Student: The target is ribosomal protein S18 acetylase RimI from Cytophagia: MNTAVTIRNANLDDAALLAELGWKTFYETFAPLNNEADVKLYVDKNFTTERLIQELEDPHAIFLIAQAGDTVAGYAKLRTQLNPDAPPDTVSIELERIYSDRDFLGKSVGKTLMQASIDLAKQRGCDTLWLGVWEFNPRAIAFYEKWGFEKFSSHPFLLGTDLQTDLLYKKKLT

The starting minibinder is: IKEKMEELLNIEAKNLKEAYELIEKFYEYLKEQDLSPEELEDEMIEFMEALSEKYNLDKYFIRSLKSR

Co-folded model of the target and the binder:
């Protein structure tokens, strides 16, 4: 019997959990295709309890946690602050992070998080949801294209010492 | 390193794409310097911060170039 995936908002008590989950899911996603030292430099700097407390205290950041029963299976972070890379002439919100624990592959965690992110964007009156994705991540790009995202731009991304390119995708919300 | 940073900061970027090109130029310069990984990353962050100050961009802009 499949345990349904549910979504909840995060709060400050989730900071350590999100640091651990963020570290794990980022590392699992990027370490196979990158220099391990660059990935380690990135995750050790960006996924600490201290950093997640700061992010959770930011009124422009919203965290969603996906659970299968009592087990955390993924998370998403949305950001409402204006960004010069945002799609022009839109009322947009950024899906800054969306990650599923590898142990839950095939359990629709990514689909549930994406739907919850779209619902949140609509509740806030946004007409557009946008995100960045590493240009060499075809699995993620295919997922976003299935959800109706389209490329509109690109920008640099610094992974440790490696300056990479992220593609920017947007979805019109109806 | 400081002289190169000033040189690039004196170039007028007309739009966001040109600012990104300056980031790439500084990065290529830093790769030629004998820097530790942490030193290279710190110099890149300092340059990105100086660019955002010059063009009056929000500090989130720098963080968005390090968030995925």
């Amino acid at each position: 019997m499949n345990t349904a995936v549910t979504i909840r908002n995060a709060n400050l008590d989730d900071a350590a959990l999100l640091a651990e989950l963020g570290w794990k899911t980022f590392y699992e996603t990027f370490a196979p295709l990158n220099n391990e030292a660059d990935v380690k430099l990135y995750v050790d700097k960006n996924f600490t309890t201290e950093r997640l407390i700061q992010e959770l205290e930011d009124p422009h950041a919203i965290f969603l946690i996906a659970q299968a029963g009592d087990t955390v299976a993924g998370y998403a972070k949305l950001r409402t602050q204006l960004n010069p890379d945002a799609p022009p002439d839109t009322v947009s919100i950024e899906l800054e992070r969306i990650y599923s624990d590898r142990d839950f592959l095939g359990k629709s965690v990514g689909k549930t998080l994406m739907q919850a992110s779209i619902d949140l964007a609509k509740q806030r009156g946004c007409d557009t949801l946008w995100l960045g994705v590493w240009e060499f991540n075809p699995r993620a790009i295919a997922f976003y294209e299935k959800w109706g995202f389209e490329k509109f731009s690109s920008h640099p991304f610094l992974l440790g010492t490696d300056l990479q390119t992220d593609l920017l995708y947007k979805k019109k919300l109806t | 390193i400081k002289e190169k940073m000033e040189e690039l900061l004196n170039i007028e970027a007309k739009n966001l794409k040109e600012a990104y090109e300056l980031i790439e130029k500084f990065y290529e310069y830093l790769k030629e310097q004998d820097l530790s990984p942490e030193e290279l990353e710190d110099e890149m962050i300092e340059f990105m911060e100086a660019l955002s100050e010059k063009y009056n961009l929000d500090k989130y802009f720098i963080r968005s170039l390090k968030s995925r």

Tutor: All structures and binding effects here are computational predictions, not laboratory measurements.

Student: The first candidate changes binder Lys66, in helix 4, to Ile. What happens?

Tutor: Predicted binding is essentially unchanged, so the baseline stays. The lysine's backbone hydrogen bond to target Tyr42 is lost, and isoleucine only grazes that area. New hydrogen bonds from binder Ser64 and Ser67 may compensate.

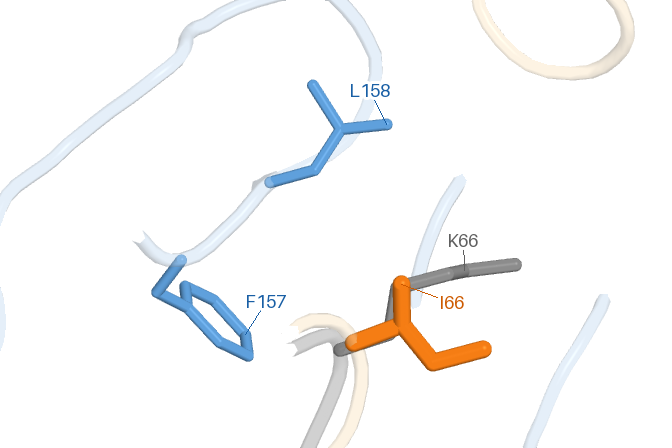
Lys66 to Ile near target Phe157 and Leu158, with the old side chain gray, the new one orange and target residues blue. The close-ups each come from a single predicted structure, whose polar contacts are dashed; a bond that most other predictions lack is treated as absent in the text.

Student: What about Phe61 to Gln, also in helix 4, together with Lys66 to Gly?

Tutor: Predicted affinity holds about level, and neither is kept. Phe61 rests against target Pro84, whereas glutamine merely brushes Gln81 and Asn83. Glycine gives up the bond to target Tyr42, and binder Leu65 loses some packing. These losses seem tolerable, at least together.

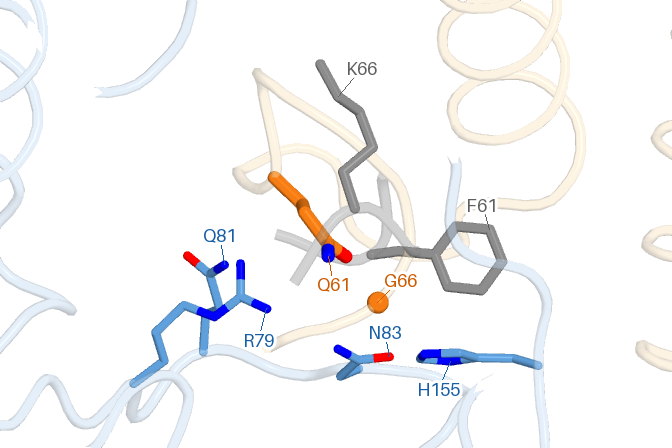
Phe61 to Gln and Lys66 to Gly near target Arg79, Gln81, Asn83 and His155, with the old binder laid onto the new pose.

Student: And Arg63 to Gln, in the same helix?

Tutor: Predicted binding stays much the same, as does the baseline. Arginine forms a salt bridge with target Glu55 but sits near the positive Arg51, Lys77 and Arg79. Neutral glutamine removes both attraction and repulsion, which may cancel.

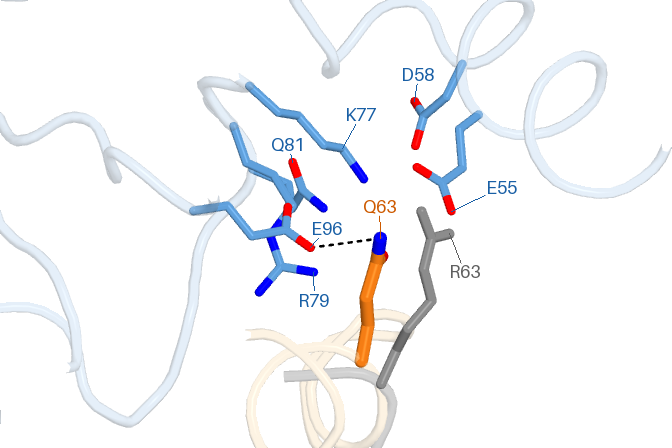
Arg63 to Gln near target Glu55, Lys77 and Arg79.

Student: How does Leu65 to Phe, near the end of that helix, fare?

Tutor: Predicted affinity falls, so leucine stays. It lies against target His155 and Pro156 and makes a backbone-to-backbone hydrogen bond with Leu158. Phenylalanine keeps the last two contacts but loses His155. The previous double mutation lost that contact harmlessly, so the ring's bulk may be the real difficulty.

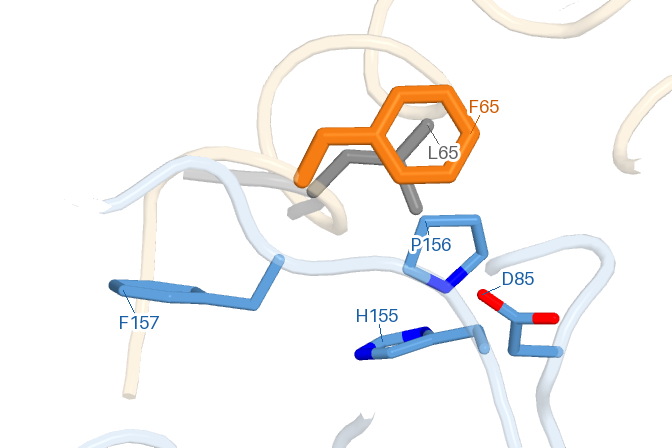
Leu65 to Phe beside target His155, Pro156 and Phe157.

Student: What does Phe61 to Trp do?

Tutor: Predicted binding is improved, and this becomes the baseline. Both rings sit against target Pro84, and binder Pro37 now reaches target Thr161. The larger indole may cover the proline better, though the contacts alone don't establish why it helps.

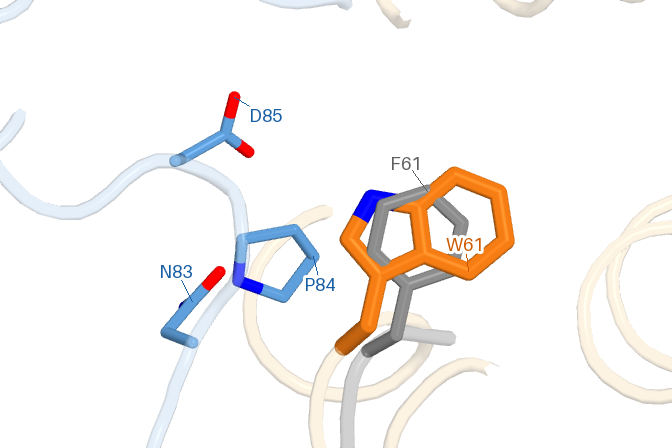
Phe61 to Trp beside target Asn83, Pro84 and Asp85.

Student: Next come Glu38 to Gln, in helix 3, and Asp58 to Pro, in the loop before helix 4.

Tutor: Predicted affinity rises, and both carry forward. Glu38 has no steady partner, and glutamine only skims target Lys45. Asp58 scarcely reaches target Gln81 and Leu82, while proline nestles against Leu82 and Pro84. That nonpolar contact is a plausible cause, but neither mutation is tried alone.

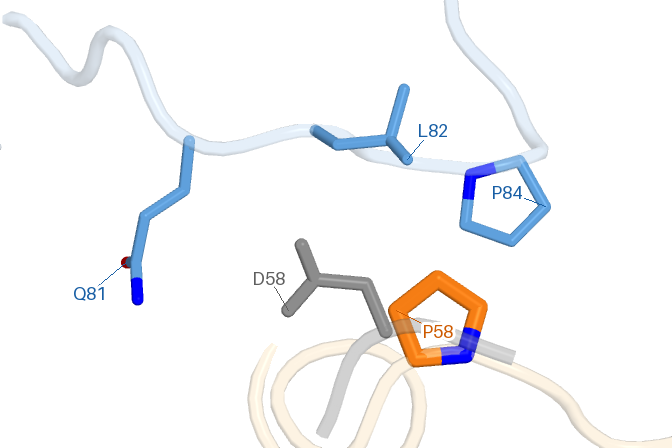
Asp58 to Pro near target Gln81, Leu82 and Pro84.

Student: And Pro37 to Met, in helix 3?

Tutor: This improves predicted binding and joins the baseline. Proline touches only target Thr161. Methionine keeps that contact and adds Ala37, Asp38 and Leu41 on a target helix. Its long, flexible side chain probably buries surface that proline cannot reach.

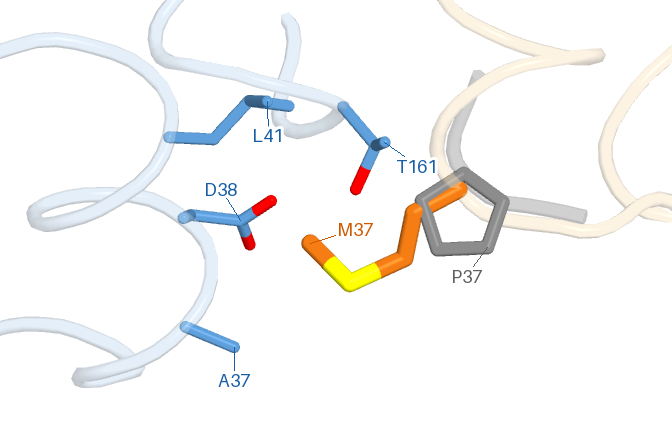
Pro37 to Met among target Ala37, Asp38, Leu41 and Thr161.

Student: One turn along, what about Glu41 to Ala?

Tutor: Predicted affinity falls sharply, so glutamate remains. It forms a salt bridge with target Lys45, while alanine, short and uncharged, just grazes Gly160. The charge pair appears important.

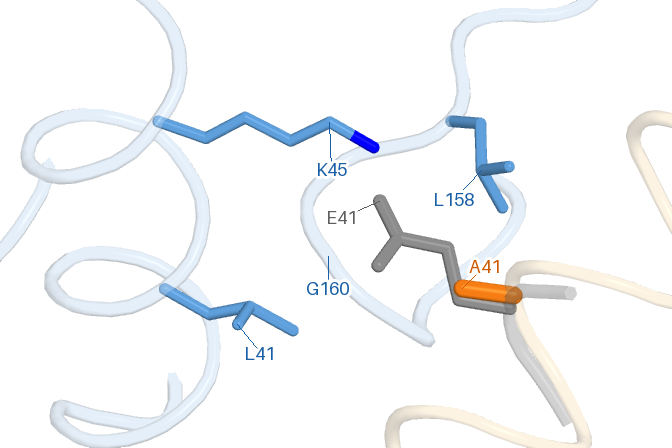
Glu41 to Ala near target Leu41, Lys45 and Gly160.

Student: What happens with Arg68 to Leu, at the binder's C-terminus?

Tutor: Predicted binding is greatly reduced, and the baseline stands. Arginine lies against target Phe30, Trp134 and Phe157, forms a salt bridge with Asp166, and hydrogen-bonds to Gln164 and, through a backbone contact, to Tyr99. Leucine trades all this for contact with target Ile98, and the binder shifts. Nonpolar packing alone seems a poor substitute.

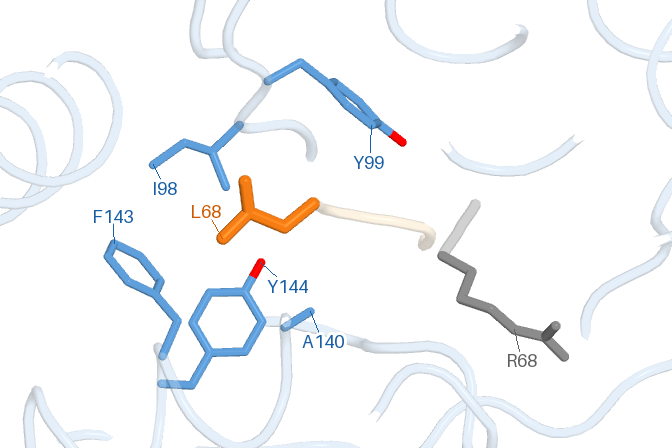
Arg68 to Leu near target Ile98, Tyr99 and Phe143, with the old binder laid onto the new pose.

Student: Suppose we combine Glu41 to Met with Lys66 to Glu?

Tutor: Predicted affinity drops steeply, and neither is kept. No reliable pose emerges, so the new contacts are unknown. Methionine cannot make the salt bridge to target Lys45, which fits the alanine result, but this candidate cannot separate the two mutations.

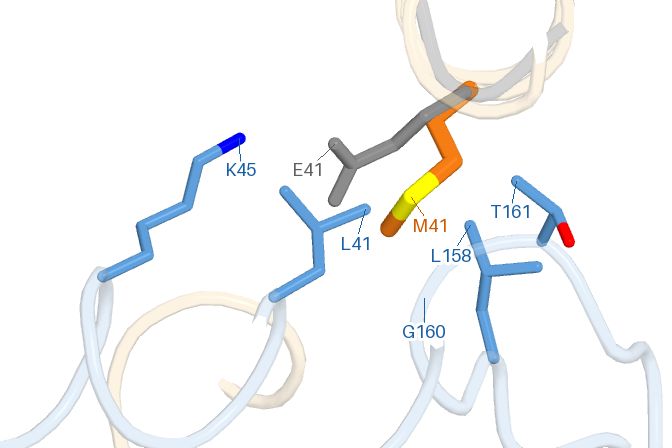
Glu41 to Met near target Leu41, Lys45 and Leu158, with the variant laid onto the earlier design's pose.

Student: And Arg68 to Trp?

Tutor: There is a large fall in predicted affinity, so arginine stays. Tryptophan makes none of arginine's contacts and only brushes target Asn137 as the binder shifts. Taken with leucine, this suggests the site needs a long, positive hydrogen-bond donor, even though aromatic rings line it.

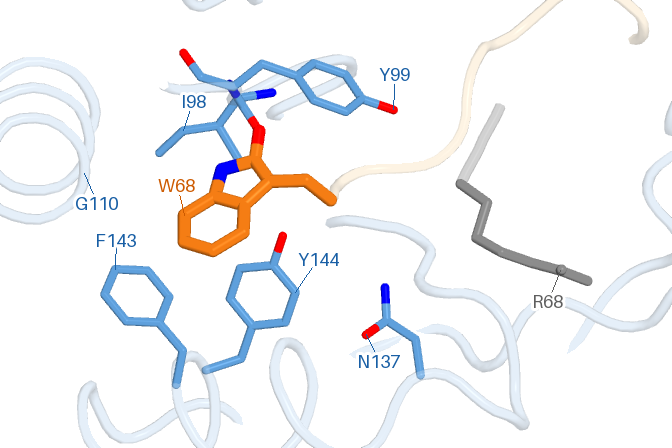
Arg68 to Trp near target Tyr99, Asn137 and Phe143, with the old binder laid onto the new pose.

Student: What does Lys66 to Glu do alone?

Tutor: Predicted binding is about unchanged, and the baseline keeps lysine. Glutamate preserves the backbone bond to target Tyr42 and adds a salt bridge with Lys45, without evident benefit. This points to Glu41 to Met as the likelier cause of the earlier pair's decline.

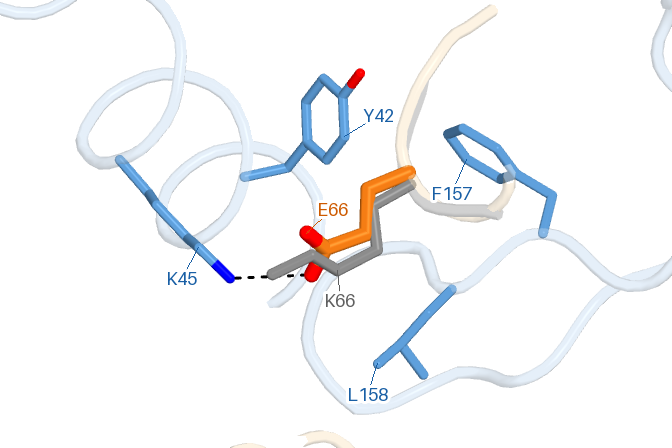
Lys66 to Glu near target Tyr42 and Lys45.

Student: How about Tyr27 to His, in helix 2?

Tutor: Predicted affinity rises, making this the baseline. Tyrosine hydrogen-bonds to the backbone of target Thr161 and Leu163 and lies against Asp162 and Leu163. Histidine keeps only the Thr161 bond and the Leu163 packing, while binder Glu24 gains contact with Leu163. The smaller ring may let the helix settle closer, but the contacts don't clearly explain the gain.

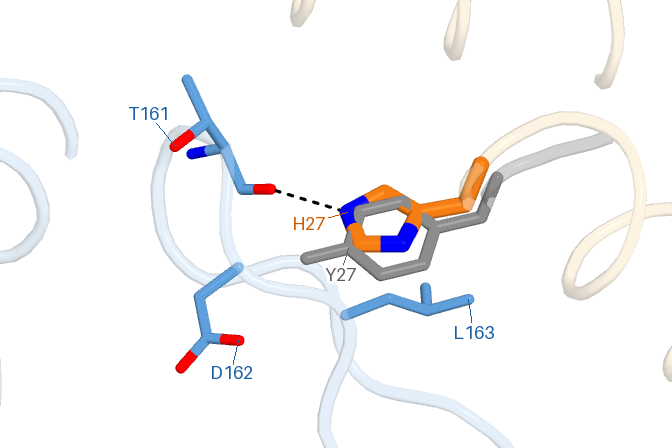
Tyr27 to His beside target Thr161, Asp162 and Leu163.

Student: And reversing a charge, with Arg63 to Glu?

Tutor: Predicted binding hardly moves, so arginine is retained. The salt bridge to target Glu55 gives way to one with Arg51, previously a like-charged neighbor. This patch offers both charges, which may explain why positive, neutral and negative residues fare alike.

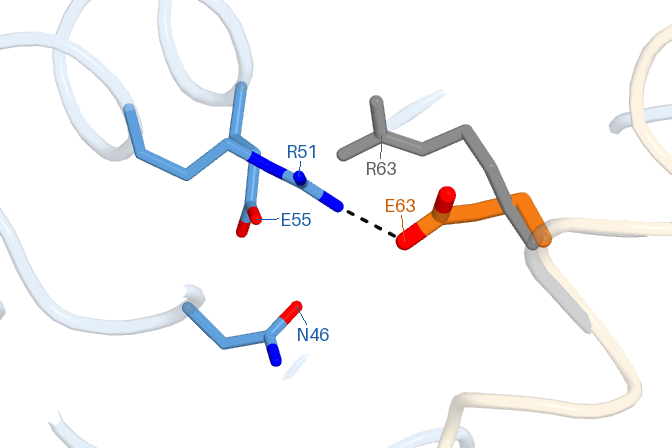
Arg63 to Glu near target Arg51 and Glu55.

Student: What about Leu65 to Tyr?

Tutor: Predicted binding is much reduced, and leucine stays. Tyrosine touches target Phe157 but loses His155, Pro156 and the backbone bond to Leu158. Binder Ser67 also loses its hydrogen bond to target Glu96. As with phenylalanine, an aromatic ring seems to fit poorly here.

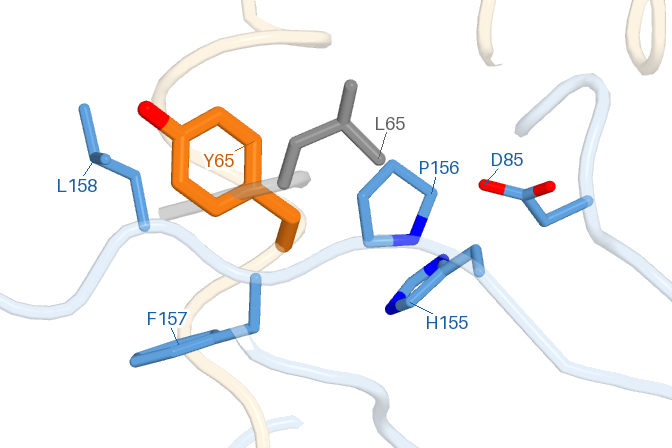
Leu65 to Tyr near target His155, Pro156, Phe157 and Leu158.

Student: And Pro58 to Trp?

Tutor: Predicted affinity falls a long way, so proline remains. It sits against target Pro84, whereas tryptophan finds no steady partner, and nearby binder Tyr60 loses contact with target Asn83. Proline's compact, rigid ring may hold this loop in a suitable shape.

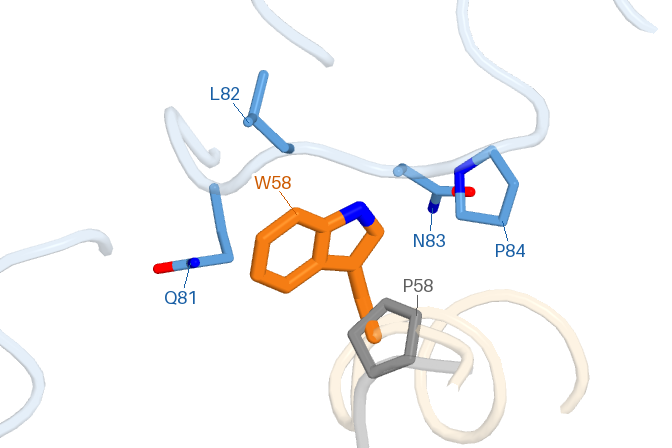
Pro58 to Trp near target Gln81, Leu82, Asn83 and Pro84.

Student: Which design is best overall?

Tutor: The one carrying Tyr27 to His, Pro37 to Met, Glu38 to Gln, Asp58 to Pro and Phe61 to Trp. Its predicted binding is greatly improved over the start, and its interface is modelled with confidence.

Its sequence is: IKEKMEELLNIEAKNLKEAYELIEKFHEYLKEQDLSMQELEDEMIEFMEALSEKYNLPKYWIRSLKSR

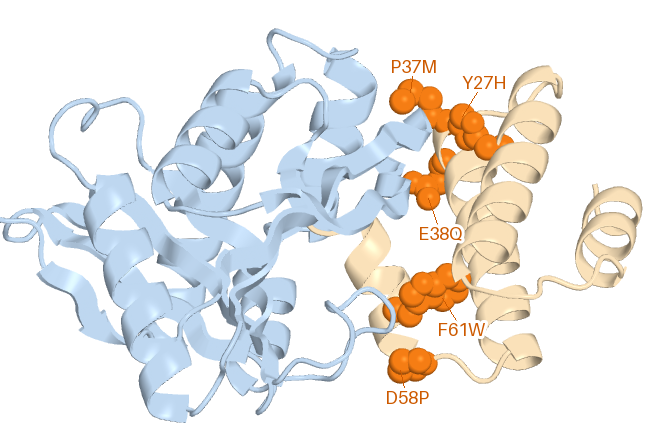
The final complex, with the target pale blue, the binder pale orange and side chains that differ from the start as orange spheres.

Student: So what does this target want from a binder?

Tutor: The predictions favor two charged anchors: binder Arg68, among the target's aromatic rings and paired with Asp166, and binder Glu41, paired with target Lys45. They also favor leucine at binder position 65, against the target's His155 to Leu158 strand.

Around these, they favor Trp61 and Pro58 against target Pro84, the long nonpolar Met37 reaching target Leu41, and the compact His27 bonding to the backbone of target Thr161. Binder positions 63 and 66 tolerate varied chemistry, and new salt bridges there bring no predicted gain. The predictions argue against nonpolar replacements at 41 or 68, aromatic rings at 65, and tryptophan at 58.